# Reshaping a minibinder for a SAM-dependent methyltransferase

The target is a SAM-dependent methyltransferase: MKPILDMTAGSRMFWWDKHNPLTIFLDRRRETFTVTYHNAGREPFDKEIEIAPDVQWDWAKKGLPFGKNQFNLVVFDPPHLLHAGKTSWLARKYGVLDEDWQNQLKRGMDEAMRVLKPYGTGMFKWNDDQIKLSEVLKAIGRKPIFGDKKAKTHWLIFMKEAEK

The starting binder is: DDDDDDEENLQRVLAATKEFAKEFVKKGKTLDEWLKAIAPTINMLATKKLQKRARKLAKKLFKEAKKQ

Modelled complex:
Amino acid sequence: MKPILDMTAGSRMFWWDKHNPLTIFLDRRRETFTVTYHNAGREPFDKEIEIAPDVQWDWAKKGLPFGKNQFNLVVFDPPHLLHAGKTSWLARKYGVLDEDWQNQLKRGMDEAMRVLKPYGTGMFKWNDDQIKLSEVLKAIGRKPIFGDKKAKTHWLIFMKEAEK
Amino acid sequence: DDDDDDEENLQRVLAATKEFAKEFVKKGKTLDEWLKAIAPTINMLATKKLQKRARKLAKKLFKEAKKQ
């Protein structure tokens, strides 16, 4: 059994080891594409982005394909862009939210809590560029225990309560 | 209790597996490709006994989806 689930793996860009042996990487996408980065005063450069999950699955529409109380840690870094063109590199790299985003984020977090073991940790990442964190927390209906913010990006920690 | 949770978890995995089986059959995938794709999900079940049961039932789901 693997103790960690990344339910929004993407290109695994914040993982120190992108092949962490303790982790199941899940994403609804499976694709490889090139993004051209533009730096002021320098030549643009290309970077290959690979999205290659262990489990290809749509948590927003279908929940998670795991039983309850299975993981010690769940990472949830959902799309944060409501308004982006489908062909933009941002939309391809991060995904785009559905207009039903409140229910989809609530379902994702509820499923993260369901699959966590008692006292298990949920790590939630949110960029507040388009949607305020307060609106997201209202939709999720859960309060984090602590977190940090750098620029527009939040890292929030949730803990699953024990079942009686 | 723990045995009831194990059965509930097996049924959740099988329900998710049934949807996958239909898609894999439509795509012309083989039984071996199917079992490889669902292994990460099945291997999260609590015991090797449950994993063997899930694998057996997943084979049945795929074969039945193929007959339709």
């Amino acid at each position: 059994m693997k103790p960690i689930l990344d339910m929004t793996a993407g290109s695994r860009m914040f993982w120190w080891d992108k092949h962490n042996p303790l982790t199941i990487f899940l994403d609804r996408r499976r694709e490889t594409f090139t993004v051209t980065y533009h730096n002021a005063g320098r030549e643009p450069f290309d970077k290959e982005i690979e999205i290659a999950p262990d489990v290809q699955w749509d948590w927003a529409k279908k929940g998670l394909p795991f039983g309850k109380n299975q993981f010690n840690l769940v990472v949830f870094d959902p799309p944060h862009l409501l308004h982006a063109g489908k062909t933009s590199w941002l939309a391809r790299k991060y995904g785009v939210l559905d207009e039903d985003w409140q229910n989809q984020l609530k379902r994702g977090m509820d499923e993260a809590m369901r699959v966590l073991k008692p006292y298990g940790t949920g790590m939630f990442k949110w960029n507040d560029d388009q949607i305020k964190l307060s609106e997201v927390l209202k939709a999720i209906g859960r309060k984090p225990i602590f977190g940090d913010k750098k620029a527009k990006t939040h890292w929030l920690i949730f803990m699953k309560e024990a079942e009686k | 209790d723990d045995d009831d949770d194990d059965e509930e978890n097996l049924q959740r995995v099988l329900a998710a597996t049934k949807e996958f089986a239909k898609e894999f059959v439509k795509k012309g995938k083989t039984l071996d490709e199917w079992l490889k794709a669902i292994a990460p999900t099945i291997n999260m079940l609590a015991t090797k006994k449950l994993q063997k049961r899930a694998r057996k039932l997943a084979k049945k789901l795929f074969k039945e989806a193929k007959k339709q």

All structures and binding outcomes here are computer predictions, not measurements.

## Helix 1 and helix 2 against the target

Binder R12 forms a salt bridge with target E111 and hydrogen-bonds to the backbone of target L64, while binder N43 grazes target M1. Can you tell whether R12E+N43H compromises binding?

Yes, predicted binding falls sharply, and the mutant has no reliable placement. Glutamate may be repelled by target E111, though the histidine could also contribute. The parent, meaning the best design so far, changes only when a mutant improves on it.

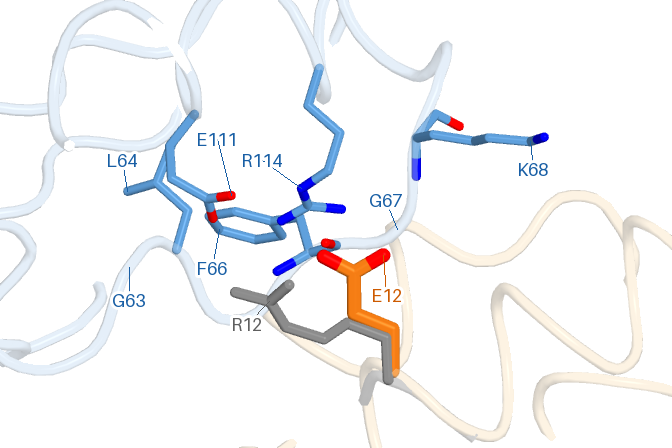
R12E is laid onto the parent's pose, with the old side chain gray, the new one orange, and target residues including L64, E111 and R114 blue. Each close-up shows one of several predicted models, with close polar atoms joined by dashes; the text goes by what most predictions agree on, which may be fewer bonds.

Binder E8 pairs with the charge of target K68, and binder N9 rests on target G67 and hydrogen-bonds to the K68 backbone. Does E8A+N9D hurt binding?

Yes, badly, in the prediction, and no dependable complex emerges. Alanine cannot form a salt bridge and aspartate lacks asparagine's hydrogen-bond donor, so both holds on this loop may be gone.

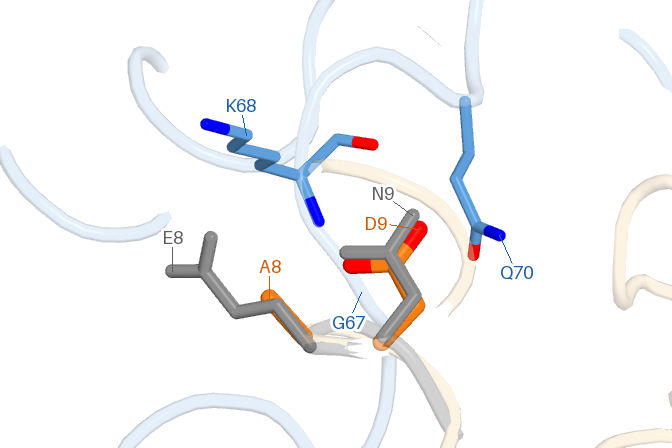
E8A+N9D is overlaid on the parent's pose beside target G67, K68 and Q70.

Binder T41 lies against target P65 and F66, while binder R53, in helix 3, has no lasting target contact. What would you expect from T41A+R53K?

Expect roughly unchanged binding, so the parent stays. Alanine touches the same residues, and binder V13 now reaches target F66. The threonine hydroxyl seems dispensable.

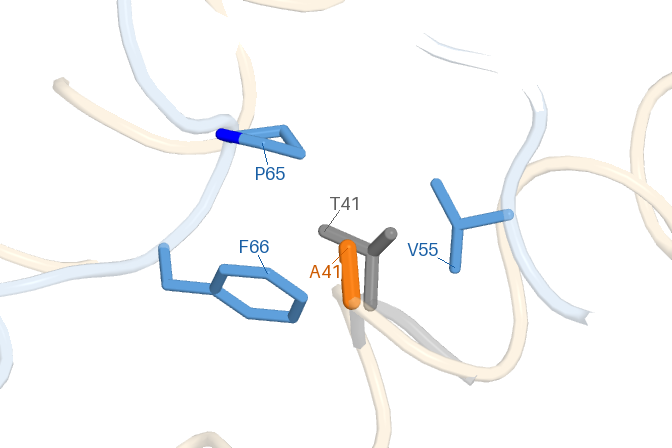
T41A appears with target V55, P65 and F66.

Binder M44 nestles among target M1, K2, I24, F66, Q70 and F71, its backbone hydrogen-bonding to Q70. With binder N9 holding target G67 and K68, would you say N9D+M44A compromises binding?

It does: computed binding is far weaker and the pose uncertain. Alanine probably leaves a largely hydrophobic pocket empty, but N9D could also account for the loss.

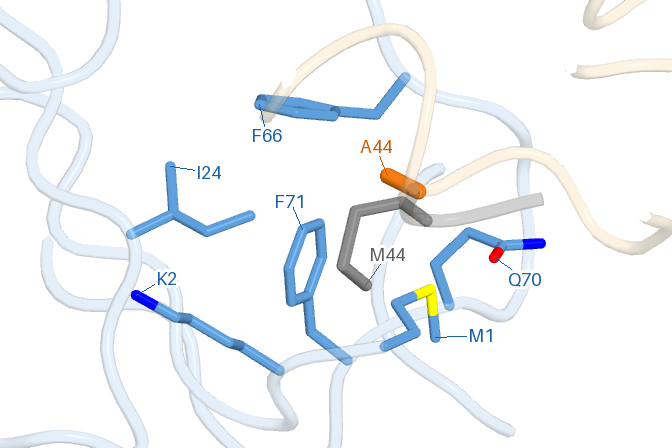
M44A is shown among target M1, I24, F66 and F71.

Binder A16 sits against target W57 and P65, and binder E8 bridges to target K68. Does E8D+A16G weaken binding?

Yes, the predicted loss is large, with no convincing pose. Glycine removes a packing methyl group and tends to loosen helices, while aspartate shortens the acid's reach. Either could matter.

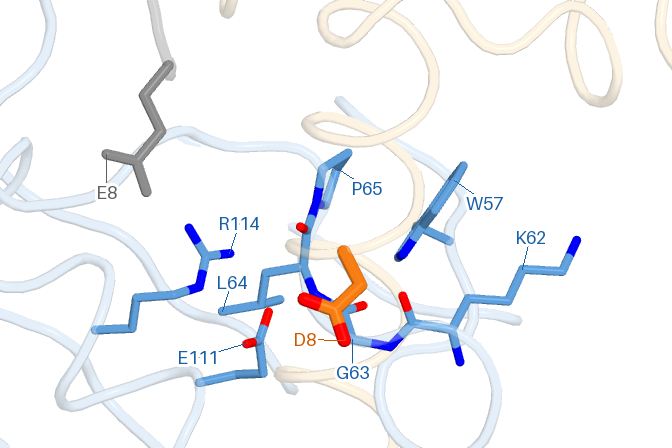
E8D is superimposed on the parent's pose, with target W57, P65 and E111 among the residues drawn.

Binder P40 touches target V55, and binder R12 links target L64 and E111. What should happen with R12Q+P40M?

Expect much weaker binding, without a settled arrangement. Neutral glutamine cannot keep the salt bridge, a plausible cost that cannot be separated from replacing the proline.

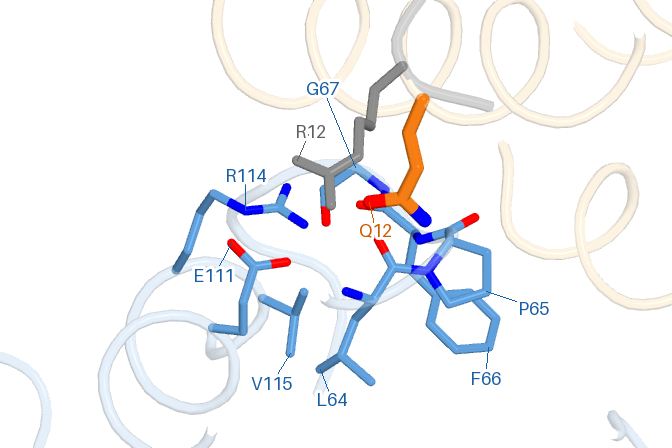
R12Q is laid onto the parent's pose near target L64, E111 and R114.

## The edges of the interface

Binder L45, in the loop after helix 2, only brushes target M1 and Q70. Can you tell whether L45M compromises binding?

Yes, severely, according to the model, which cannot place the mutant reliably. The sparse contacts of the leucine do not explain this.

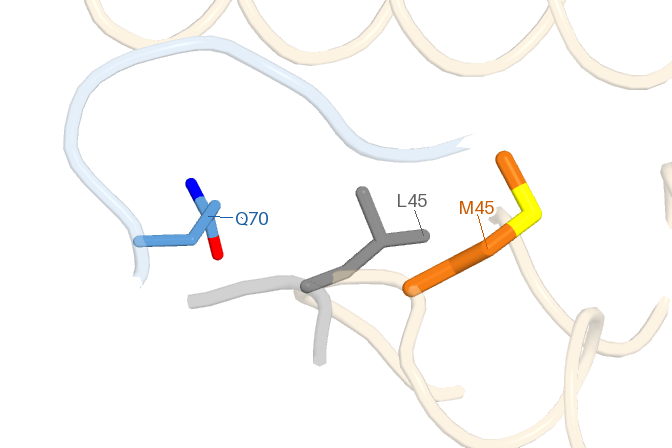
L45M appears beside target Q70.

In helix 1, binder F20 leans on target Q56 and W57, and binder E23 forms a salt bridge with target K62. Does F20M+E23D hurt binding?

No, it helps predicted binding, and this mutant becomes the parent. M20 meets target W57 and P65, D23 has no steady partner, and binder E19 gains contact with W57. Flexible methionine may fit around the tryptophan better, though neither replacement is tested alone.

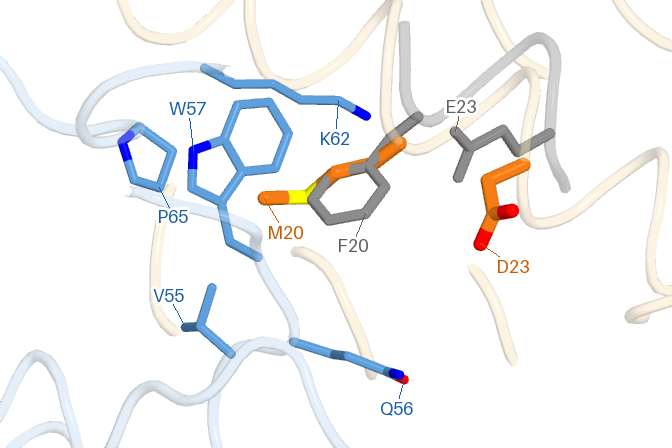
F20M+E23D is shown with target Q56, W57, K62 and P65.

Binder D5 lies against target K68 and pairs with its charge, while binder N9 bonds to its backbone. What would you expect from D5P+N9D?

Expect far weaker binding and no trustworthy pose. Proline removes the charge and may disturb helix 1. N9D has now accompanied large losses with three different partners, which casts suspicion on it without isolating it.

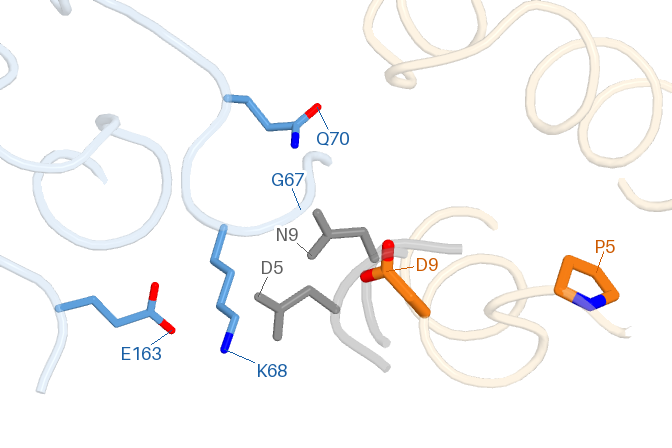
D5P+N9D is overlaid on the parent's pose near target G67, K68 and Q70.

## Helix 2 and the patch around target F66

Binder T41 still rests on target P65 and F66. Would you say T41I compromises binding?

It doesn't; modelled binding strengthens, and I41 is kept. Isoleucine retains both contacts and adds target V55, although binder M20 loses target P65. Since alanine seems tolerated here, the gain probably comes from extra hydrophobic reach more than from losing the hydroxyl.

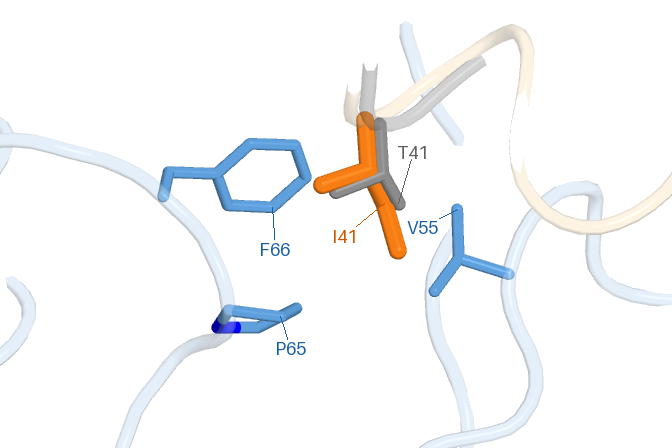
T41I is drawn against target V55, P65 and F66.

Binder D1 makes no steady target contact, whereas binder M44 occupies the pocket lined by target M1, I24, F66 and F71. Does D1S+M44Q harm binding?

No, predicted binding improves, and both replacements carry forward. Q44 keeps those contacts, gives up target Q70 and hydrogen-bonds to the backbone of target K2. Binder E19 trades target W57 for packing and a salt bridge with target K62. Glutamine plausibly combines methionine's length with a useful polar tip, though S1 may contribute.

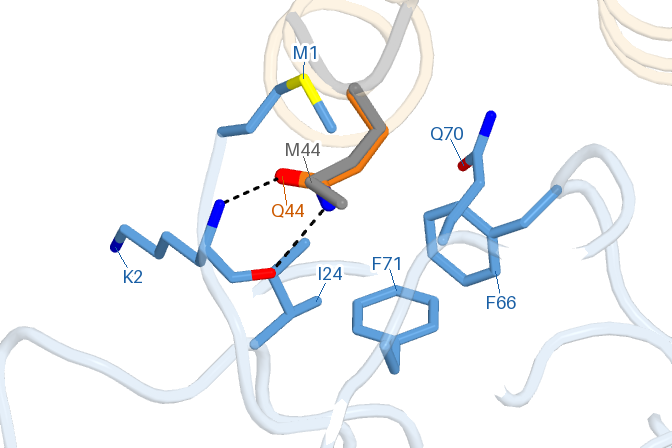
M44Q is shown among target M1, K2, I24, F66 and F71.

## Around target E111, W57 and M1

Binder M20 touches target W57, and binder R12 holds target L64 and E111. Can you tell whether R12A+M20W compromises binding?

Yes, the computed loss is large and the placement unresolved. Alanine cannot make arginine's polar contacts, and tryptophan may crowd target W57.

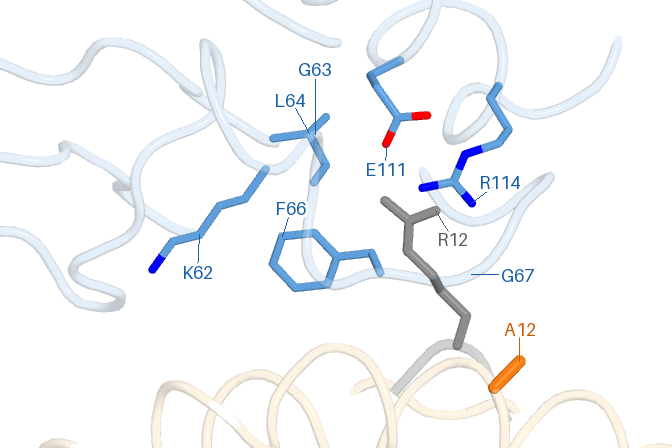
R12A is superimposed on the parent's pose near target L64, E111 and R114.

With binder D5 paired to target K68 and binder M20 on target W57, does D5N+M20F hurt binding?

Yes, predicted binding weakens. N5 exchanges the salt bridge for a hydrogen bond, F20 touches target Q56 and W57 again, and binder E19 stops packing against target K62. This fits a preference for methionine at position 20, but the lost charge could explain it too.

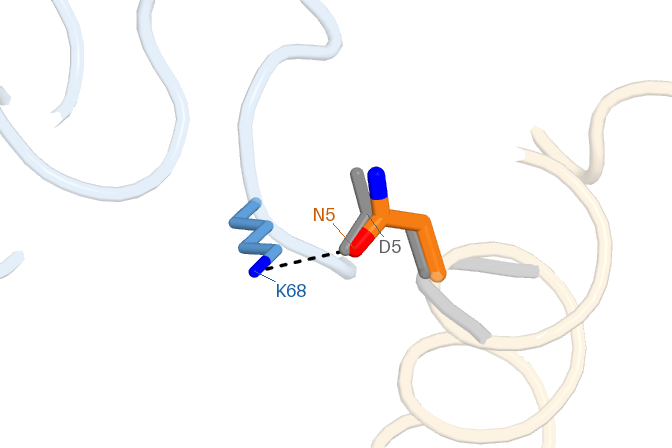
D5N appears beside target K68.

Binder N43 skims target M1, next to binder Q44, which fills its pocket and bonds to target K2. What would you expect from N43W+Q44D?

Expect much weaker binding. W43 still hardly meets the target. D44 keeps the hydrogen bond but loses target F66, which binder V13 now touches, and binder E19 lets go of target K62. A shorter, charged side chain probably suits this greasy pocket poorly.

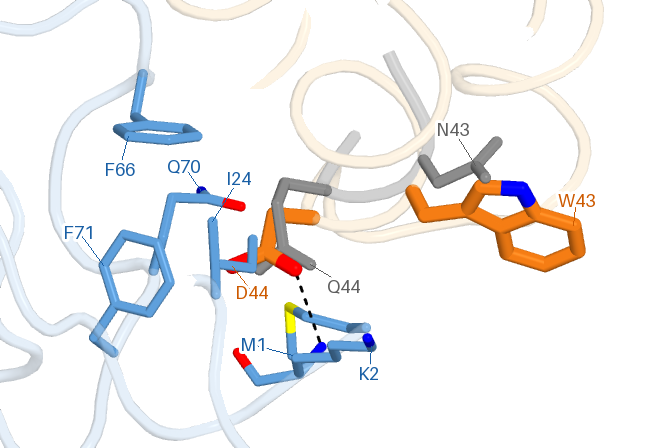
N43W+Q44D is shown with target M1, K2, I24, F66 and F71.

Binder R12 engages target L64 and E111 but lies near the like charge of target R114, and binder L45 grazes target M1. Would you say R12Y+L45S compromises binding?

Yes, greatly, in the model. Y12 packs against and hydrogen-bonds to target R114 but loses arginine's links, and S45 has no stable contact. The binder shifts, separating its A16 from target P65 and breaking its E19 bridge to target K62. Relieving the repulsion apparently cannot offset these changes.

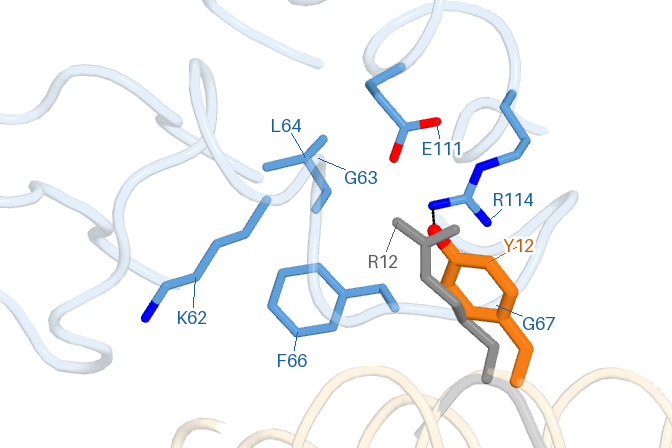
R12Y is drawn with target L64, F66, E111 and R114.

The methyl group of binder A16 tucks against target W57 and P65. Does A16I hurt binding?

Yes, computed binding declines. Isoleucine keeps both neighbors and binder R12 gains contacts with target F66 and R114, but binder E19 loses target K62. The extra bulk may nudge helix 1 out of its preferred seat.

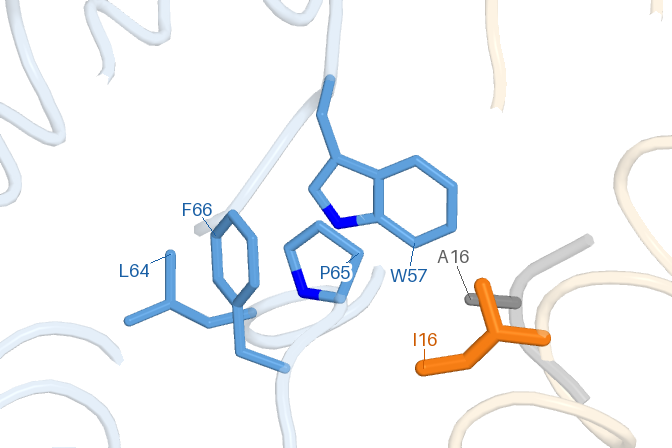
A16I appears against target W57, L64, P65 and F66.

## Behind the contact surface

Neither binder T17, in helix 1, nor binder W34, in helix 2, steadily touches the target. What should happen with T17V+W34H?

Expect stronger binding; this mutant becomes the parent. Neither new residue makes a lasting target contact, and binder E19 loses its packing on target K62, so the contacts do not explain the gain. An effect on the binder's own fold is possible.

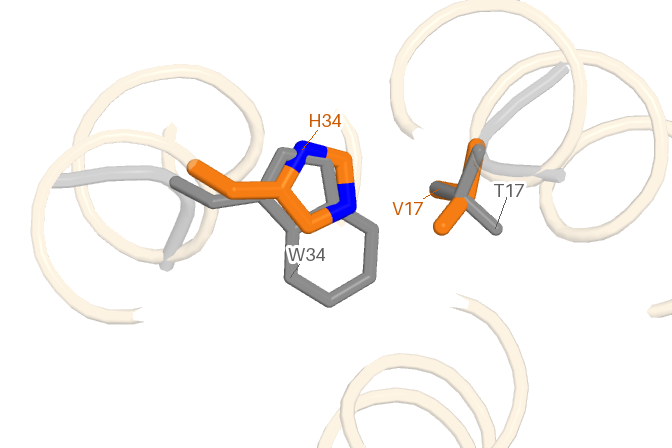
T17V+W34H is shown with no target residue near enough to draw.

## The pocket beside target K2

Binder D5 bridges to target K68, and binder Q44 bonds to target K2 amid M1, I24, F66 and F71. Can you tell whether D5E+Q44W compromises binding?

Yes, predicted binding drops steeply. W44 touches target M1, F66 and Q70 but loses I24, F71 and the hydrogen bond, suggesting it is too bulky to enter. E5 touches target K68 without a salt bridge, and binder E8 stops packing there, which may add to the cost.

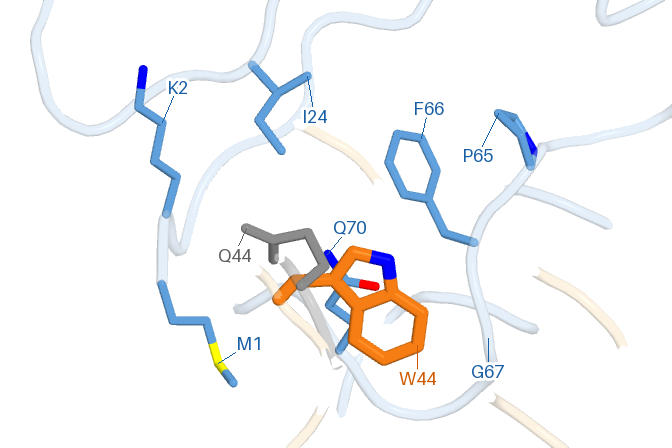
Q44W is shown among target M1, K2, I24, F66 and Q70.

Binder A16 still meets target W57 and P65, and binder Q44 still reaches target K2. Does A16G+Q44D hurt binding?

Yes, modelled binding is far weaker. G16 scarcely reaches its neighbors, and D44 keeps only target F66 and F71, without the hydrogen bond. Both residues are probably too short for their sites.

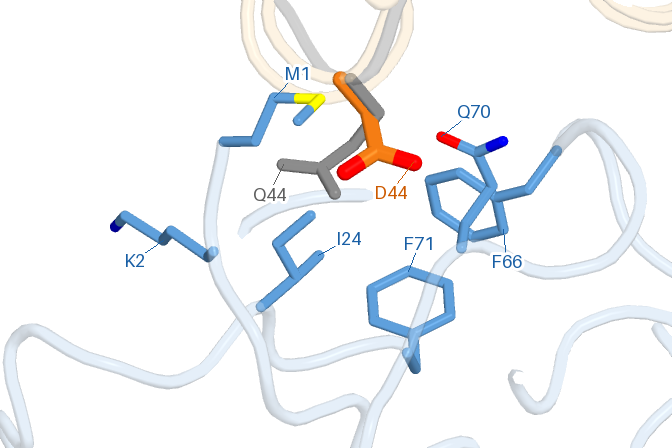
Q44D is drawn with target M1, K2, I24, F66 and F71.

## The whole interface

The best design carries D1S+T17V+F20M+E23D+W34H+T41I+M44Q. It is predicted to bind far better than the start, through a confidently modelled interface.

Its sequence is: SDDDDDEENLQRVLAAVKEMAKDFVKKGKTLDEHLKAIAPIINQLATKKLQKRARKLAKKLFKEAKKQ

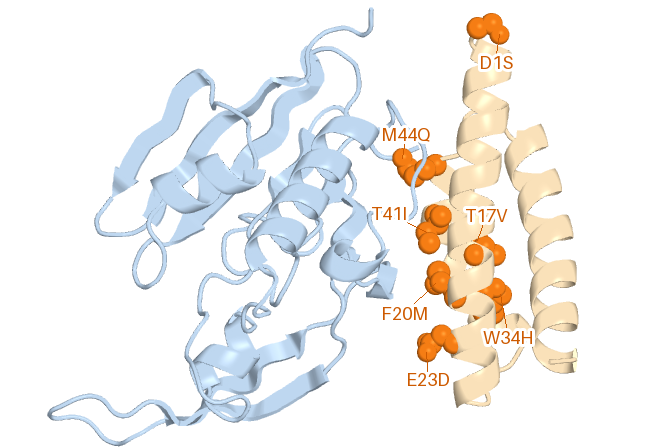
The final complex shows the target in pale blue, the binder in pale orange, and side chains that differ from the start as orange spheres.

What does this target want from a binder? Early in helix 1, the predictions favor polar anchors: acidic D5 and E8 for target K68, the N9 amide for that residue's backbone, and positive R12 for target E111 and the L64 backbone. Against target W57, they favor a small alanine at binder position 16 and a flexible methionine at 20, with binder E19 alongside.

In helix 2, they favor hydrophobic I41 over target V55, P65 and F66, next to binder P40 on target D54 and V55. Binder position 44 seems best served by a slender, neutral side chain such as glutamine, which fills the pocket and bonds to the target K2 backbone.

The predictions disfavor isoleucine at binder position 16 and methionine at 45, each tested alone. On the less certain evidence of paired replacements, they also argue against replacing R12, placing aspartate at 9 or glycine at 16, and making position 44 tiny, acidic or bulky.